User: The target is a DUF3293 domain-containing protein from Alteromonadaceae: MTSVWQLYKDTVFILKQPVSAHLNFAIITACNPNGVILNHSENSLKDKMLQSDILSLNVPYRSITGCSANFCHKEKSWIVAIEKAEAIKLADKYQQNAIFWVEANQLYLTPCRLMAEMYQEEFIGLFNQRIKLSMSEVAY

The starting design is a 66-residue minibinder: SFDEAKTIAELEGMTMDQLIDLRVDVLKELEDPKLSPEDRKNAQRMAKLITKEIKKKMKEEAAAAQ

Folding the sequences together gives this model.
């Protein structure tokens, strides 16, 4: 049986345009808190709440979609140019098990909440090798 | 399953602008002919709850202006 941590490590990203290899940012979702699959409209509500929190930070941000390697599971997410510790606080508010941290094109899986008691941050590859460019970046 | 009580509590914490934006997104979801019957049912429930909260906030705003 594949662990949730291993499933997160295989995540790919869908976005409209590439991101500079020199930028540092977090990728955060509000979808499916505690890993419990919610319906589209519930996840839309959570996404609007997270977007509102991000807007109040007055930092650069952009929409992005995280998905499973087979593209069967997609979660609306946000690229946010904030410090890793602040990104973890946001993810905790939305009961997320992990975030992605990108540091100069290096992609990390960063545990949150109870998962942080069992796992440590792990380098999982280069961000630009995990992206797919698409006209539609959001999947419900 | 759709948690109506939690949803209502979360909607009550939103501003009028946020509720209007969310309602637009939910109504756009309902325009998708490929939407599953379960997702359609849940989107319809969400749209009704959002509209109710908008009306509630409008009444509160009108009462406060008096």

How does it sit on the target?

Reply: All structures and binding outcomes here are computed predictions, not measurements. Three binder helices meet a helical stretch of the target. Binder Glu10, Leu11, Met14, Leu22 and Met46 gather around target Leu45. Along binder helix 2, Gln18 hydrogen-bonds to target Ser52, Asp25 forms a salt bridge with target Lys48, and Glu29 hydrogen-bonds to target His40.

User: What does p.Gln18Ile do in the binder?

Reply: It is predicted to boost binding greatly, and this mutant becomes the reference. Isoleucine trades the hydrogen bond for packing against target Lys48, Gln51 and Ser52, whose carbon atoms probably offer a useful nonpolar surface. Binder Glu29 also gains hydrogen bonds to target Ser41, while the binder's N-terminus releases target Glu42.

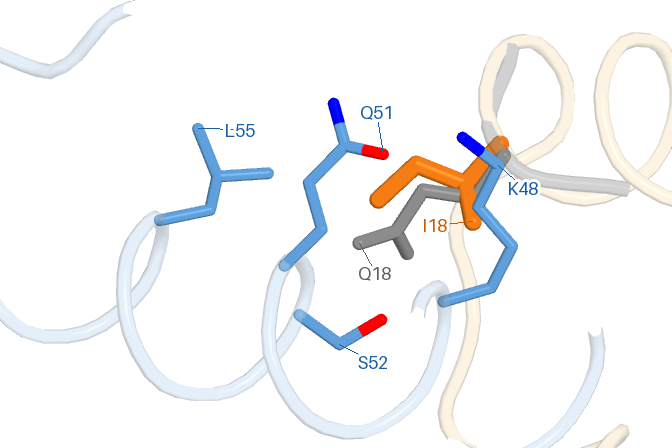
Binder p.Gln18Ile beside target Lys48, Gln51, Ser52 and Leu55, with the old side chain overlaid in gray, the new in orange and target residues in blue. Dashes in these pictures mark polar contacts in a single prediction; only those that persist from model to model count as bonds in the text.

User: And p.Val26His, also in helix 2?

Reply: Computed binding goes down sharply. Valine rests against target Ser41, and histidine adds a hydrogen bond there, but binder Ile18 loses target Gln51 and binder Glu29 stops packing against target His40. The larger ring may displace the helix.

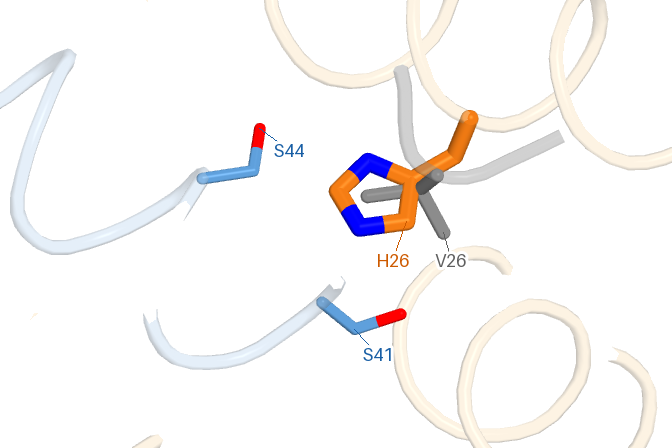
Binder p.Val26His with target Ser41 and Ser44.

User: What about p.Ile18Gln/p.Ala43His?

Reply: This mutant ranks far lower. It removes the isoleucine and enlarges a helix 3 alanine that only grazes target Ser41. No reliable bound arrangement emerges, so contacts cannot explain the drop.

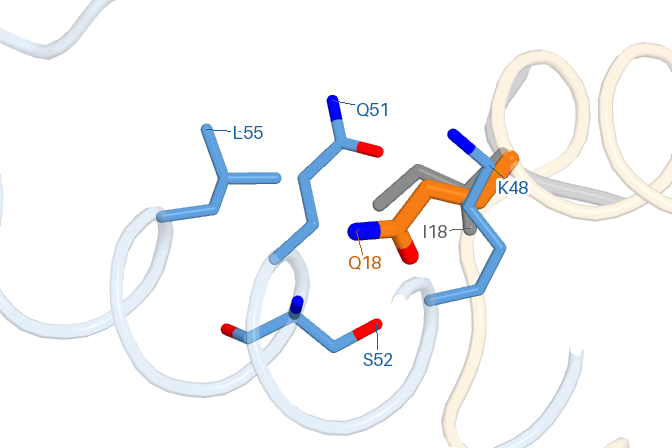
Binder p.Ile18Gln overlaid on the reference pose, near target Lys48, Gln51 and Ser52.

User: How does p.Glu10Lys fare in helix 1?

Reply: Predicted affinity is lower, although lysine keeps glutamate's contact with target Met49 and adds target Leu45. Packing does not account for this; a positive charge near target Lys46 may be unfavorable.

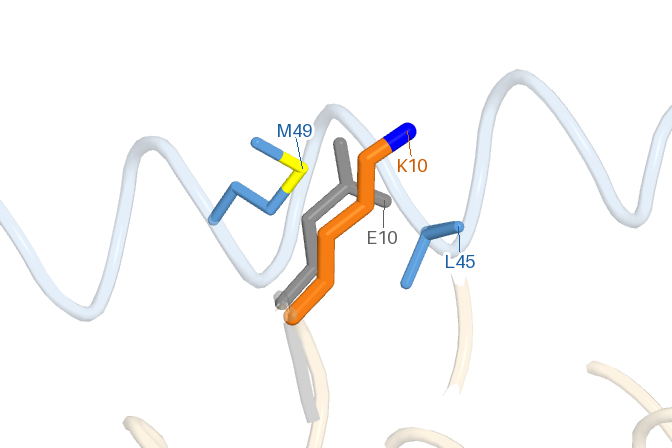
Binder p.Glu10Lys beside target Leu45 and Met49.

User: What happens with p.Ile18Glu/p.Asp25Glu?

Reply: The pair is predicted to impair binding severely. Binder position 18 exchanges its packing for a hydrogen bond to target Ser52, while position 25 swaps a backbone hydrogen bond with target His40 for a salt bridge to target Lys48. The new polar contacts apparently cannot repay what is lost.

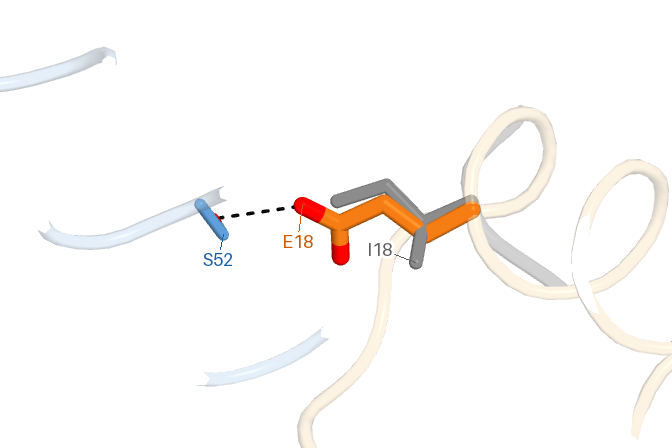
Binder p.Ile18Glu near target Ser52, with the old binder overlaid on the new pose.

User: And p.Ile18Thr/p.Glu29Asn?

Reply: It ranks far below the reference. Threonine merely brushes target Lys48, where isoleucine packs, and the shorter asparagine loses glutamate's hydrogen bonds to target His40 and Ser41. Helix 2 seems to loosen at both sites, so neither substitution can be singled out.

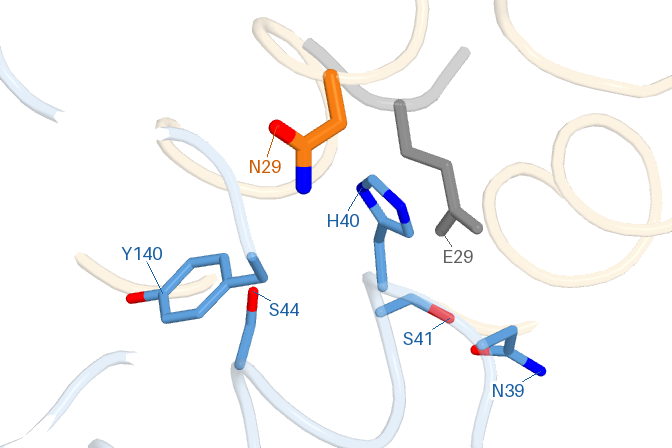
Binder p.Glu29Asn with target Asn39, His40 and Ser41.

User: What does p.Asp25Lys do?

Reply: Predicted affinity is much lower. Aspartate makes a backbone hydrogen bond with target His40, whereas the mutant cannot be placed with confidence. Repulsion from nearby target Lys48 is plausible, but only an inference.

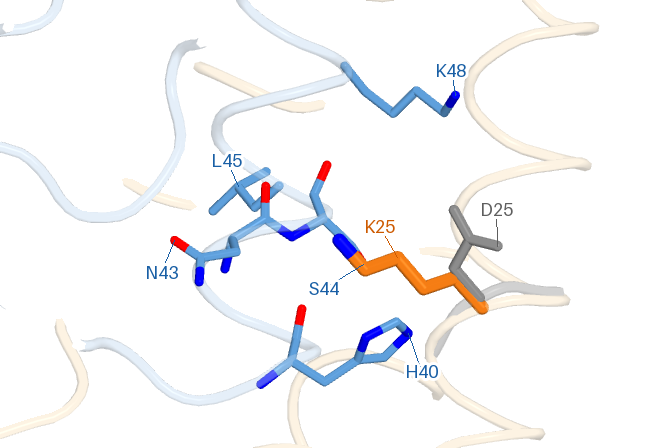
Binder p.Asp25Lys overlaid on the reference pose, near target His40, Ser44 and Lys48.

User: What about p.Ile18Glu alone?

Reply: Computed binding goes down steeply. Like the original glutamine, glutamate hydrogen-bonds to target Ser52 but lacks isoleucine's packing. Binder Met14 also loses target Lys48 and Met49. This isolated substitution suggests that nonpolar contact is worth more here than a hydrogen bond.

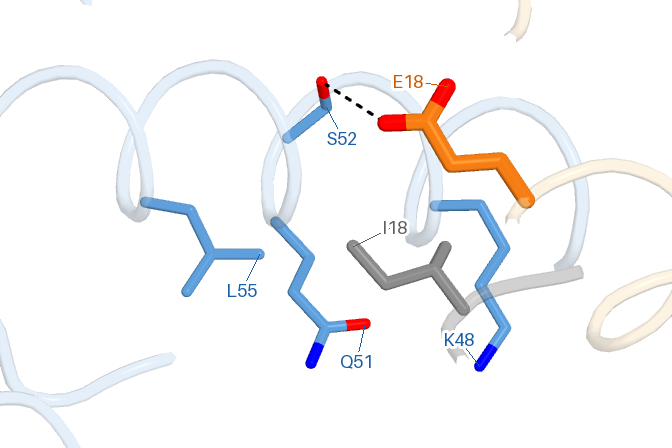
Binder p.Ile18Glu beside target Lys48, Gln51, Ser52 and Leu55.

User: How does p.Glu29Leu/p.Asp39Ser compare?

Reply: It ranks lower. Leucine still lies against target His40 and Ser41, but its side chain cannot hydrogen-bond. In helix 3, serine loses aspartate's hydrogen bond to target Asn39. Either loss could matter, and new salt bridges to target Lys46 and Lys48 do not appear to compensate.

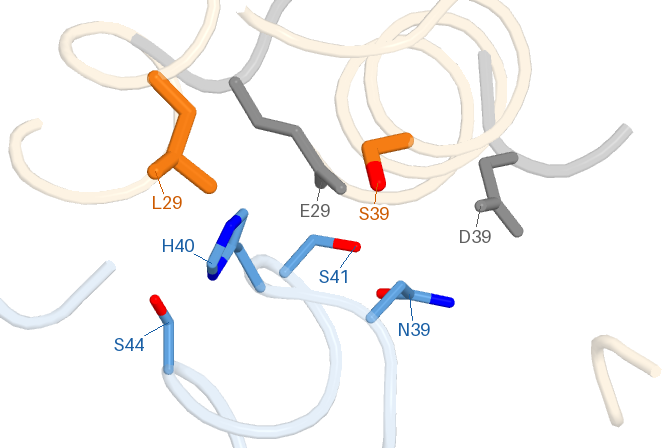
Binder p.Glu29Leu/p.Asp39Ser with target Asn39, His40, Ser41 and Ser44.

User: And p.Glu10Asp?

Reply: Predicted affinity is essentially unchanged, so the reference keeps glutamate. Both acids touch target Met49. Taken with the lysine mutant, this hints that charge matters more here than a small difference in length.

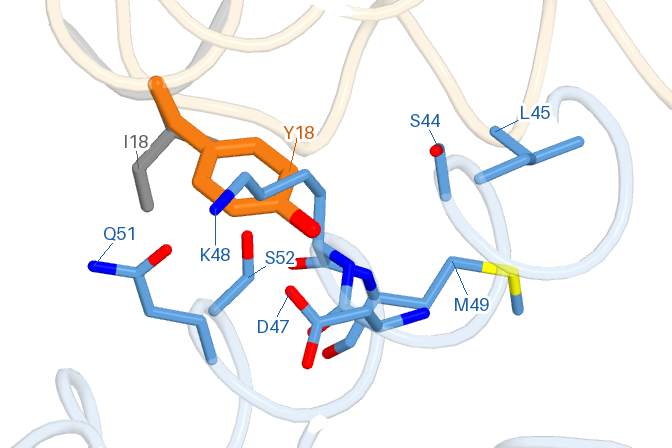
Binder p.Ile18Tyr overlaid on the reference pose, near target Lys48, Gln51 and Ser52.

User: What about p.Ile18Tyr/p.Met46Tyr, which comes just before p.Glu10Asp and shares its reference?

Reply: It is predicted to diminish binding greatly. In the reference, binder Ile18 fits against target Lys48, Gln51 and Ser52, and binder Met46 against target Ser41 and Leu45. Bulky rings may crowd these sites, but the mutant's placement is too uncertain to tell. By comparison, p.Glu10Asp only shortens a side chain and preserves its contact.

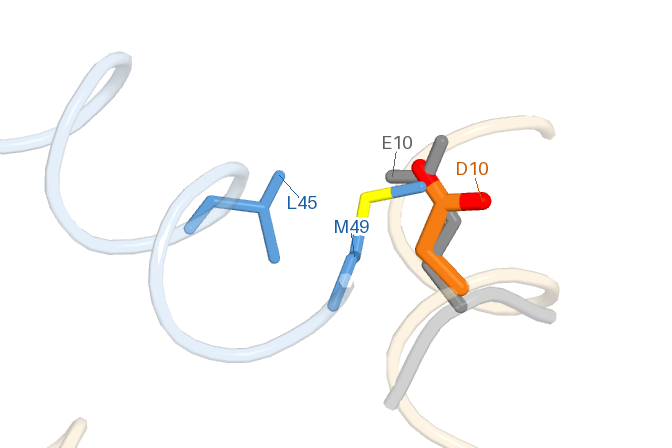
Binder p.Glu10Asp beside target Leu45 and Met49.

User: What does p.Glu29His do?

Reply: It is predicted to improve binding and is carried into the reference. Histidine keeps the packing against target His40 and Ser41 and the hydrogen bonds to that serine's backbone and side chain. It gives up the bond to target His40's backbone but reaches target Asn39. The ring seems to combine broader packing with polar bonding.

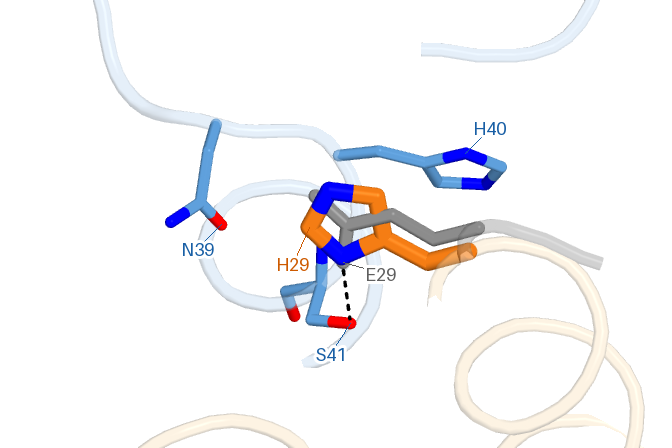
Binder p.Glu29His with target Asn39, His40 and Ser41.

User: How about p.Thr7Ile/p.Ile8Thr in helix 1?

Reply: Computed binding goes up, making this the reference. Binder Thr7 hardly reaches target Leu45, whereas isoleucine settles against it. Binder position 8 has no lasting target contact either way. The added hydrophobic packing is a likely explanation, though neither substitution is tested alone.

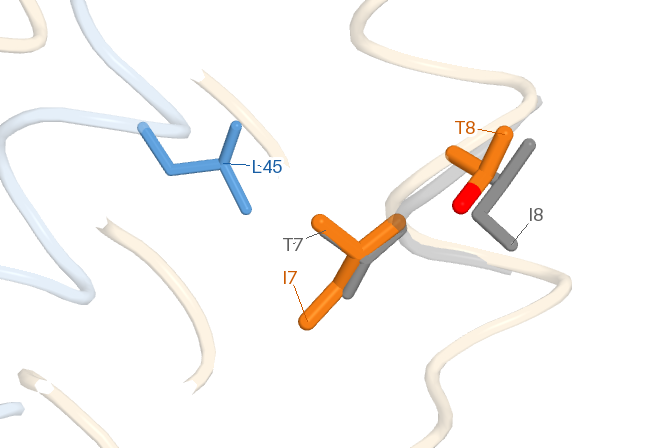
Binder p.Thr7Ile/p.Ile8Thr with target Leu45.

User: And p.Leu22Met/p.Met46Leu?

Reply: This mutant ranks much lower. Both binder positions lose target Leu45, position 22 also loses target Ser44, and binder His29 no longer hydrogen-bonds to target Ser41. The side chains remain hydrophobic, so their shape and reach probably matter.

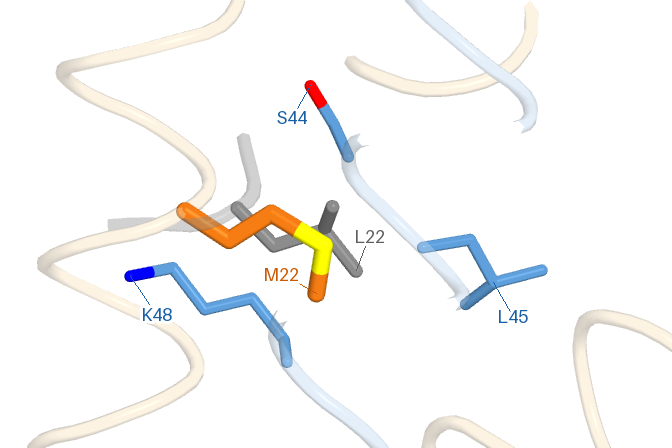
Binder p.Leu22Met beside target Ser44, Leu45 and Lys48.

User: What happens with p.Glu4Ala/p.Lys28Glu?

Reply: Predicted affinity is higher, and both substitutions join the reference. These binder positions, in helices 1 and 2, make no persistent target contact before or after, so contacts do not explain the gain. Helix stability or overall charge might contribute.

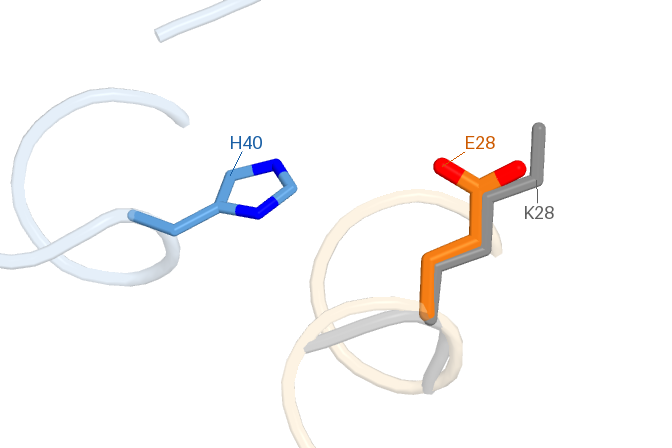
Binder p.Lys28Glu with target His40.

User: How does p.Glu10Leu/p.Leu11Gln fare?

Reply: Computed binding goes down a long way. Binder position 10 still touches target Met49 but loses its charge, and position 11 loses its faint contact with target Leu45. Binder Val26 leaves target Ser41 while binder Asp25 picks up target Tyr140, suggesting a shifted fit that cannot be assigned to either substitution.

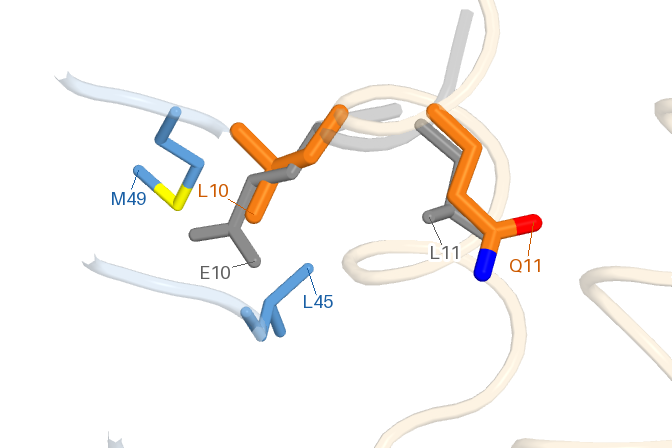
Binder p.Glu10Leu/p.Leu11Gln with target Leu45 and Met49.

User: Which design ranks highest overall?

Reply: The one carrying p.Glu4Ala/p.Thr7Ile/p.Ile8Thr/p.Gln18Ile/p.Lys28Glu/p.Glu29His, which ranks far higher than the start and has a confidently predicted interface: SFDAAKITAELEGMTMDILIDLRVDVLEHLEDPKLSPEDRKNAQRMAKLITKEIKKKMKEEAAAAQ

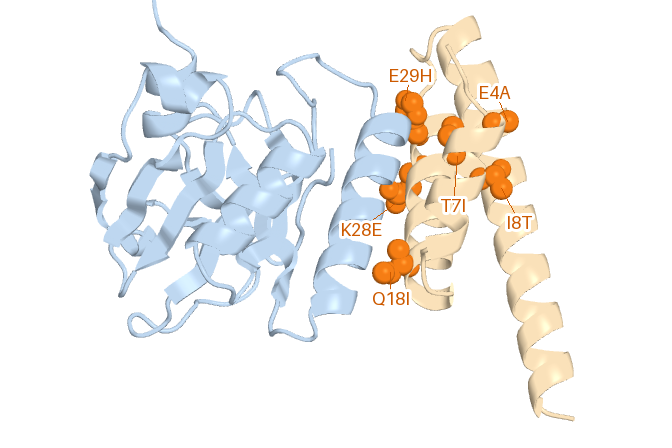
The final complex, with the target pale blue, the binder pale orange and side chains that differ from the start as orange spheres.

User: What does this target want from a binder?

Reply: The predictions favor closely fitted nonpolar packing along the target helix, with hydrogen bonds at one end. The clearest preference is isoleucine at binder position 18, against target Lys48, Gln51 and Ser52. Binder Ile7, Leu22 and Met46 cover target Leu45, though their support comes from paired substitutions. At the polar end, binder His29 packs and hydrogen-bonds at target Ser41, beside a compact binder Val26, while binder Asp39 bonds to target Asn39. Acidic side chains suit binder positions 10 and 25.

They disfavor lysine at binder positions 10 and 25, glutamine or glutamate at 18, and histidine at 26. Combinations that put tyrosines at 18 and 46, uncover target Leu45 or strip away the polar end's hydrogen bonds also rank lower. An extra hydrogen bond or salt bridge is not expected to help when it costs well-fitted packing.